# Minibinder variants against a RelE/ParE family toxin

The target is a type II toxin-antitoxin system RelE/ParE family toxin from Gammaproteobacteria.

Target sequence: MGNQSTTIRITKTFDNTVDSAISHLALYTNEDDVIDRVIALINHFETHVLDNPYIYSRCIELTQLGVASVREFNYDGFRILYEVQKNRDDSLTIEVLLLLLQNQSIQNQLIEHCLLYK

Starting minibinder: MSNREGETLLERRIREVREAKEEFESKGGNDEKAFYALMFNLSVAIDVAEDEEEGEISEEDEELLEEVLELVNSKL

Predicted starting complex, target first:
């Protein structure tokens, strides 16, 4: 196998945070425009991380909590948190964990989306 | 702690929960930062454990996740 295979795994928590972000922003602007922004965000993210999984810096907030493996992509007022998993066959899985708006704290998102709604 | 060579995603997430639980307890069970790190690791592990494509969780590991979930909920 000449190339290392890379795939993306979308978590349920990420999907929930995407839905929450769309619902919030749609209160202030056209929902179709918000959806278009989110599609562009995800496409841009996927294009770049599939090419280079380690392209974006580690998330400072999570590093300060002792979680140093999570990386952060910032685009158009959004933050995507993700990790890179190296599998037994040397393939890579990019695990997409959370979407945040730029002014949201990770602690608040954990409370709202990670445990209380499971 | 990042993944280790030969570890599946599920095995990694379970290990990270165990480590975060131990870290939280070692700090007296009241450290806010360790608590949020435990919440994060737990949430990610539960997501992976519910994913049939990532393998089947052992009874031992499932009991760990349930124990940690009860611990976290007791402090919320």
């Amino acid at each position: 196998m000449g190339n290392q295979s890379t795939t993306i795994r979308i978590t349920k928590t990420f999907d929930n945070t995407v839905d929450s972000a769309i619902s919030h922003l749609a209160l202030y602007t056209n929902e179709d425009d918000v959806i278009d922004r989110v599609i562009a965000l995800i496409n841009h993210f996927e294009t770049h991380v599939l090419d280079n999984p380690y392209i974006y810096s580690r998330c400072i907030e999570l590093t300060q909590l002792g979680v140093a493996s999570v990386r952060e992509f910032n685009y158009d007022g959004f933050r995507i948190l993700y990790e890179v998993q190296k599998n037994r066959d040397d393939s890579l899985t990019i695990e997409v964990l959370l979407l945040l708006l730029q002014n949201q704290s990770i602690q608040n998102q954990l409370i709202e989306h990670c445990l209380l709604y499971k | 702690m990042s993944n280790r060579e030969g570890e599946t995603l599920l095995e990694r997430r379970i290990r990270e929960v165990r480590e975060a639980k131990e870290e939280f307890e070692s700090k007296g069970g009241n450290d806010e930062k360790a608590f949020y790190a435990l919440m994060f690791n737990l949430s990610v592990a539960i997501d992976v454990a519910e994913d049939e494509e990532e393998g089947e969780i052992s009874e031992e590991d499932e009991e760990l996740l349930e124990e940690v979930l009860e611990l976290v909920n007791s402090k919320l």

All structures and binding effects described here are computed predictions, not measurements.

## Helices 2 and 3 against the target's helices

K33M replaces a helix 2 lysine that rests on target L65. Modelled with the target, the variant seems no different as a binder. Methionine keeps the contact, so the charge appears dispensable. The starting design remains the template.

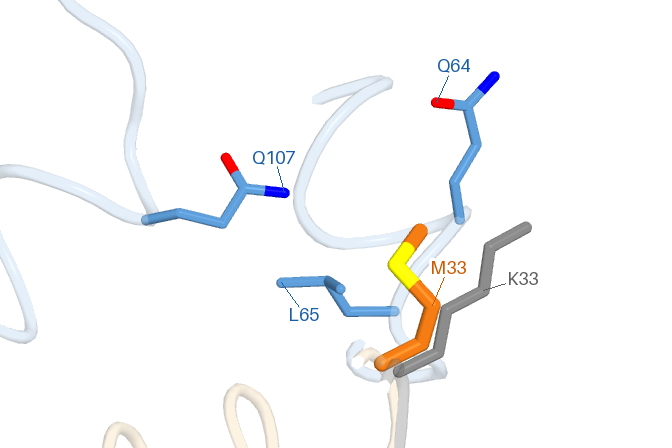
K33M near target Q64, L65 and Q107, with the old side chain gray, the new one orange and target residues blue. Only one of the repeated predictions is pictured each time, with dashes for its possible hydrogen bonds; a bond that most other predictions lack is treated as absent in the text.

I46R+N73Q changes positions in helices 2 and 3, neither in steady contact with the target. Predicted affinity improves, and this variant becomes the template. R46 hydrogen-bonds to the backbone of target C114, while Q73 bonds to the backbone of target L115 and lies against Y117. Longer polar side chains plausibly extend the interface, though their contributions cannot be separated.

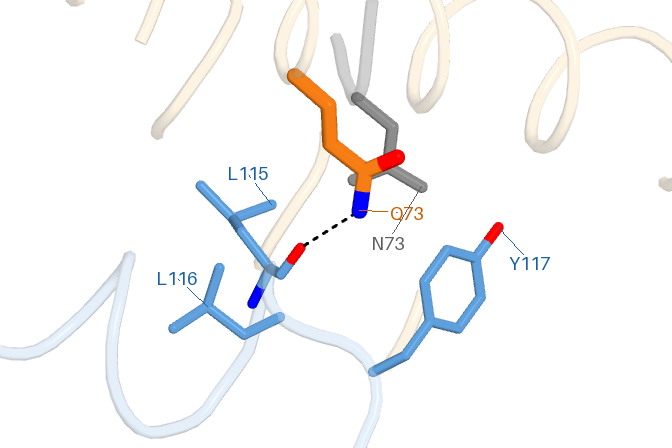
N73Q beside target L115, L116 and Y117.

## The N-terminal loop and its partners elsewhere

R4L alters a loop residue with no lasting target contact. Computed against the template, the outcome is flat for binding. Leucine finds no partner either, and the template stays.

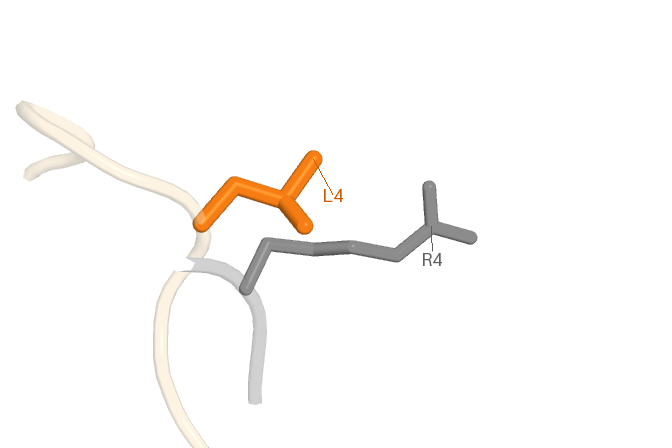
R4L, with no target residue close enough to draw.

In N3W+K33Y, the original asparagine grazes target V84, Q85 and K86, and the lysine meets target L65 and hydrogen-bonds to the Q64 backbone. The modelled variant is seemingly a weaker binder and is dropped. W3 lies on target K86 and N87, while Y33 keeps only L65. Either bulky ring may fit poorly, but the contacts do not settle the cause.

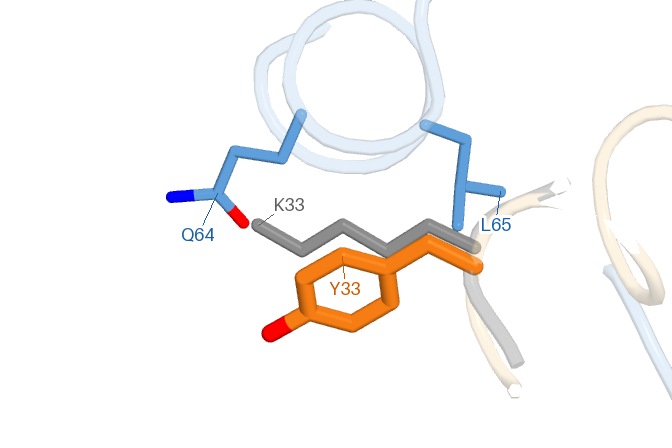
K33Y beside target Q64 and L65.

E7M+R46M replaces a loop glutamate that brushes target Q85 and R88, and the arginine bonded to the target C114 backbone. Predicted affinity falls below the template's. M7 makes no steady contact, M46 settles on target Y117, and the binder shifts position. Losing the hydrogen bond may contribute, although neither substitution is isolated.

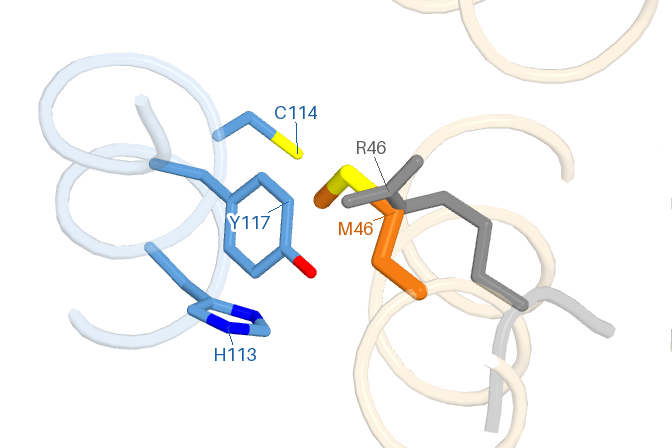
R46M near target H113, C114 and Y117.

E7D+D51E shortens that glutamate and lengthens a loop aspartate that lies against target R9 in a salt bridge. The computed outcome is negative for binding. D7 only skims target Q85. E51 keeps the bridge, but binder D47 loses its own bridge to R9 and its bond to the target K12 backbone. With charges unchanged, side-chain length probably matters at one or both positions.

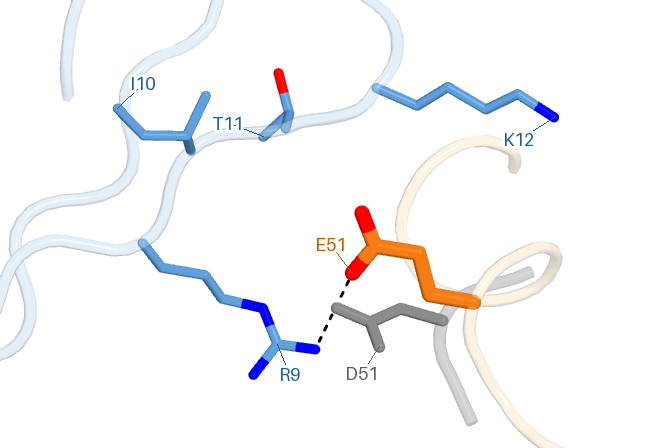
D51E near target R9, I10, T11 and K12.

## The face of helix 2 and neighbouring charges

R12A+F40M changes a helix 1 arginine that salt-bridges target E83 and hydrogen-bonds to Q85, and a helix 2 phenylalanine nestled among target L62, V67, V70, L97 and L110. In the model, this is a far weaker binder. A12 has no steady partner, and M40 retains only target L110. The size of the drop likely reflects stripping a polar anchor and a hydrophobic one together.

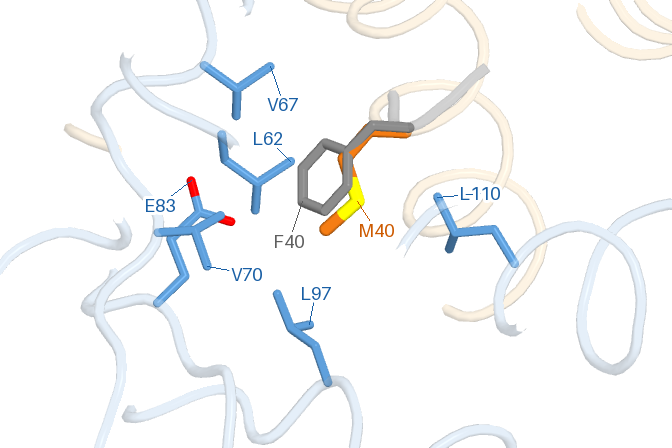
F40M among target L62, V67, V70, L97 and L110.

S43Y+E54F replaces a helix 2 serine touching target C114 and a loop glutamate salt-bridged to target R9. Predicted affinity is diminished. Y43 reaches target T13, L110, H113 and Y117, and F54 leans on R9 without a bridge. Binder R46 loses its bond to target C114, and binder R13 its bridge to target E95. The rings may add contact at the expense of neighbouring interactions, and the template is kept.

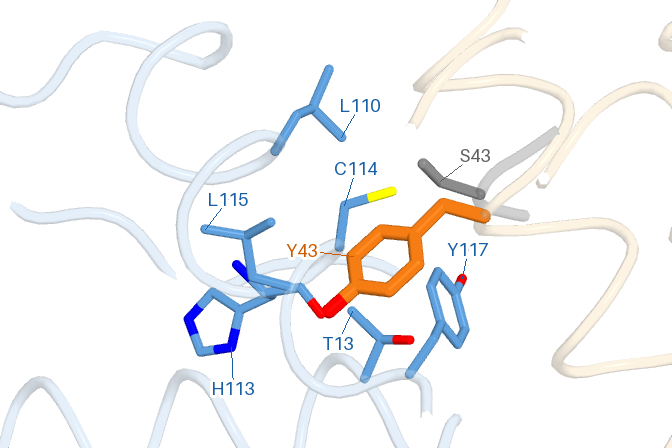
S43Y near target T13, L110, H113, C114 and Y117.

K33N revisits the lysine touching target L65 and the Q64 backbone. The computed effect on binding is neutral, so lysine stays. Asparagine keeps L65 without the hydrogen bond, suggesting that bond is worth little.

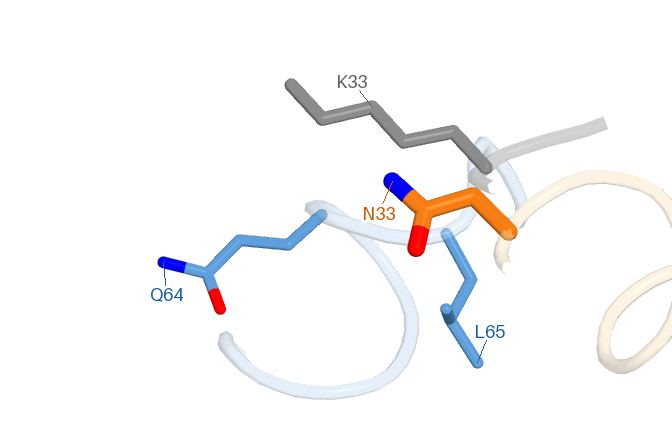
K33N beside target Q64 and L65.

Y36S+D47N changes two helix 2 residues. The tyrosine covers target L62, L65, I106 and Q107. The aspartate salt-bridges target R9, touches T11, hydrogen-bonds to T13 and the K12 and T13 backbone, and sits near the like-charged E95. The modelled variant appears to bind more weakly. S36 keeps only target L65, and N47 only a bond to T13, so either loss could be responsible.

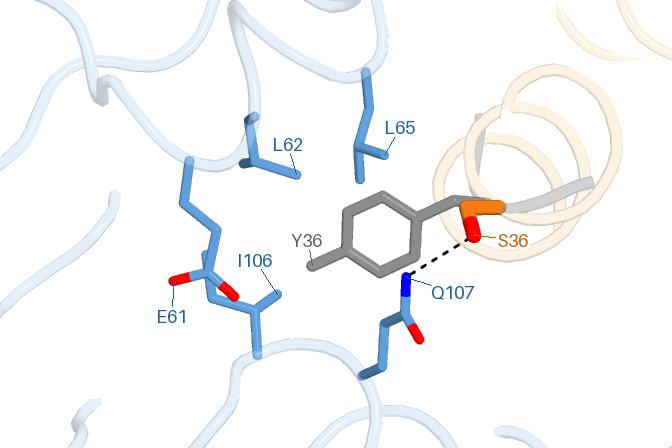
Y36S near target L62, L65, I106 and Q107.

D47N alone changes the same aspartate at target R9 through T13. Predicted affinity again drops relative to the template. Asparagine hydrogen-bonds to target T11 and T13 but loses the salt bridge and backbone bonds. A carboxylate seems to suit this stretch, with its basic R9 and K12, despite nearby E95. This substitution suffices for a loss, leaving the cost of Y36S uncertain.

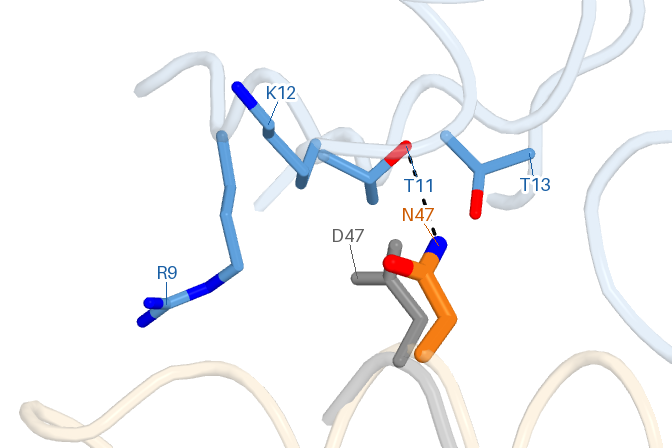
D47N beside target R9, T11, K12 and T13.

S43I returns to the serine that touches only target C114. The computed outcome is positive for binding, and the variant becomes the template. Isoleucine keeps C114 and adds target T13, L110, H113 and Y117, while binder Y36 and M39 also gain L110. A compact hydrophobic side chain probably fills space that serine leaves open, with less disturbance than tyrosine.

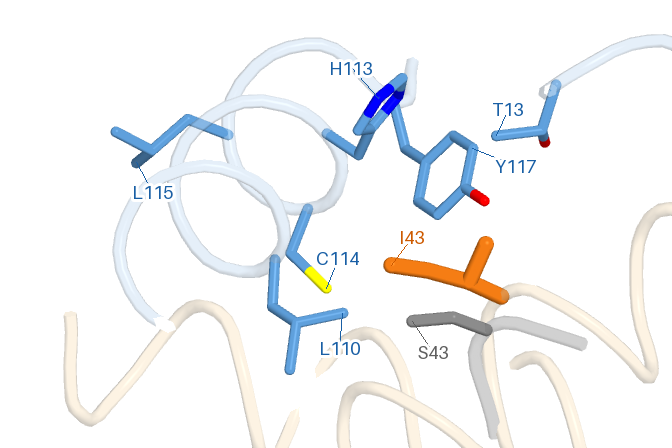
S43I among target T13, L110, H113, C114 and Y117.

Y36W enlarges the ring that now lies across target L65, Q107, L110 and I111. Modelled in the complex, it is seemingly a weaker binder. Tryptophan has the same partners, but binder I43 loses target T13 and Y117, and the bonds of binder D47 rearrange. The extra bulk may nudge helix 2 out of its fit, so tyrosine stays.

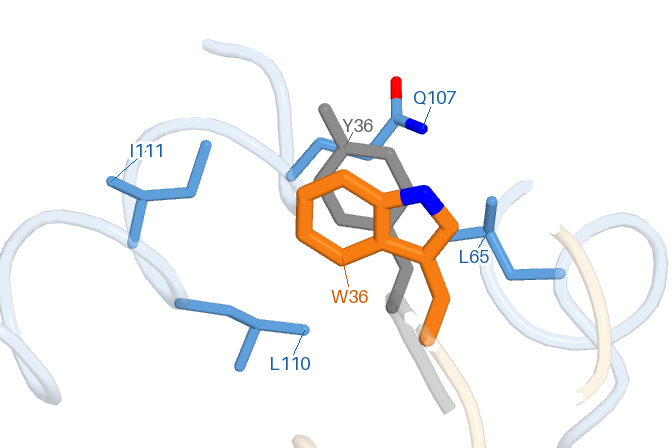
Y36W against target L65, Q107, L110 and I111.

F40Y+R46H changes the phenylalanine in the target's hydrophobic pocket and the arginine, which now rests on target Y117. Predicted affinity holds level, and the template is unchanged. Y40 keeps the pocket contacts and hydrogen-bonds to target E83, while H46 stays on Y117. Binder R12 loses its bridge to E83, so one polar interaction may simply replace another.

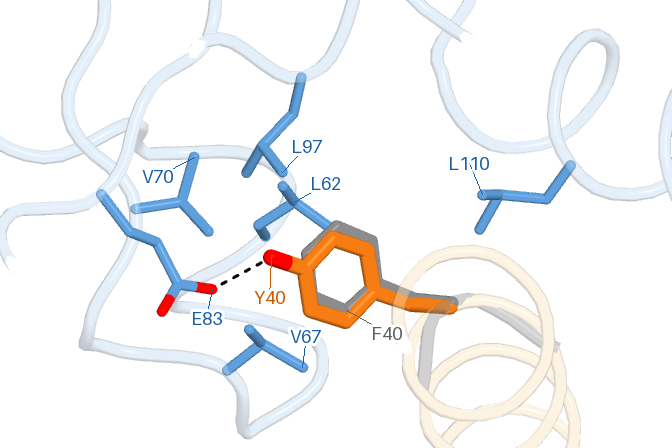
F40Y among target L62, V67, V70, E83, L97 and L110.

## The target's strands and adjoining residues

N3W+D47K replaces the asparagine, now bonded to the target K86 backbone, and the aspartate, which contacts target T11 and hydrogen-bonds to R9 and T13. The computed outcome is strongly negative for binding. W3 touches only target N87 and K47 only T13, while binder Y36 and I43 lose some packing. A positive charge near target R9 and K12 is a plausible cause, consistent with D47N, but N3W may share the cost.

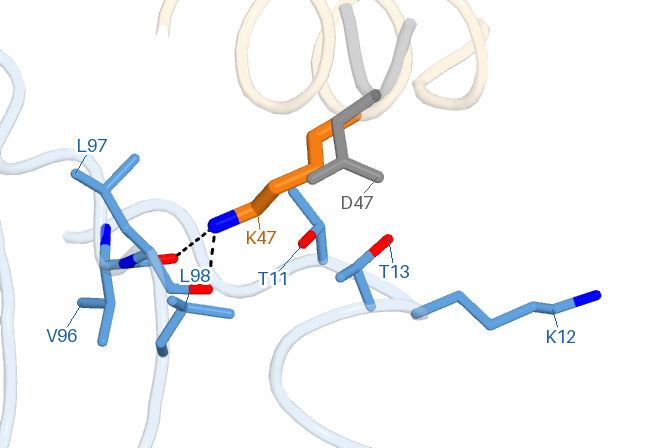
D47K near target T11, K12, T13 and L97.

R12K+E54Q changes the arginine paired with target E83 and Q85, and the glutamate bridged to target R9. The modelled variant is seemingly a stronger binder and becomes the template. Binder K12 keeps both polar interactions and also packs against target Q85. Q54 stays on R9 without a salt bridge, so that bridge appears expendable. Lysine may fit more snugly, but neither substitution can be credited alone.

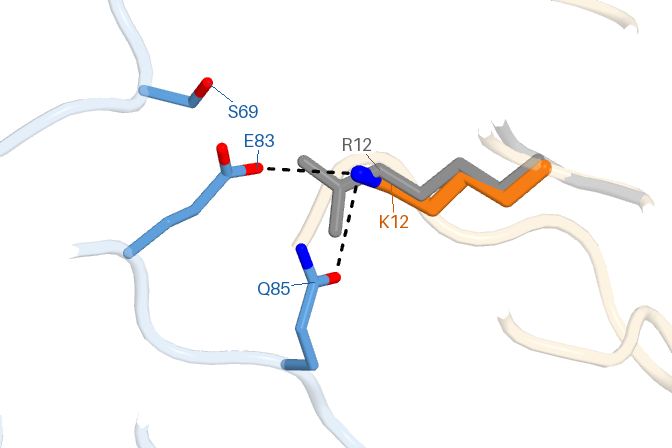
R12K near target S69, E83 and Q85.

## What the target wants from a binder

The best design carries R12K+S43I+I46R+E54Q+N73Q. It is predicted to bind far better than the start, with a confidently modelled interface.

Final minibinder: MSNREGETLLEKRIREVREAKEEFESKGGNDEKAFYALMFNLIVARDVAEDEEQGEISEEDEELLEEVLELVQSKL

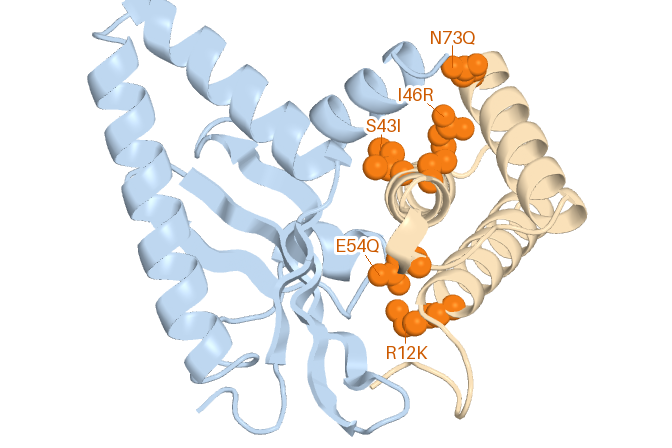
The final complex, with the target pale blue, the binder pale orange and side chains that differ from the start as orange spheres.

The predictions favor a closely fitted hydrophobic face on helix 2. Binder position 40 suits phenylalanine, and apparently tyrosine, in the pocket of target L62, V67, V70, L97 and L110. Position 36 prefers tyrosine to tryptophan over target L65 through I111. Isoleucine at 43, against target L110, H113 and C114, is the only substitution predicted to help by itself.

Around that face, the predictions favor aspartate at binder position 47, beside target R9 through T13, and a basic residue at 12 facing target E83. The final design also retains R13 against target E83 and E95, and D51 against target R9. Arginine at 46 and glutamine at 73 are favored as a pair, reaching toward target C114 through Y117. Position 33 tolerates methionine or asparagine, and 54 need not be charged.

The models argue against neutralizing or reversing the charge at 47, and against giving up the anchors at 12 and 40 together. Added aromatic bulk also warrants caution: variants with new rings at 3, 33, 43 or 54 all have weaker predicted binding, though each carries more than one substitution.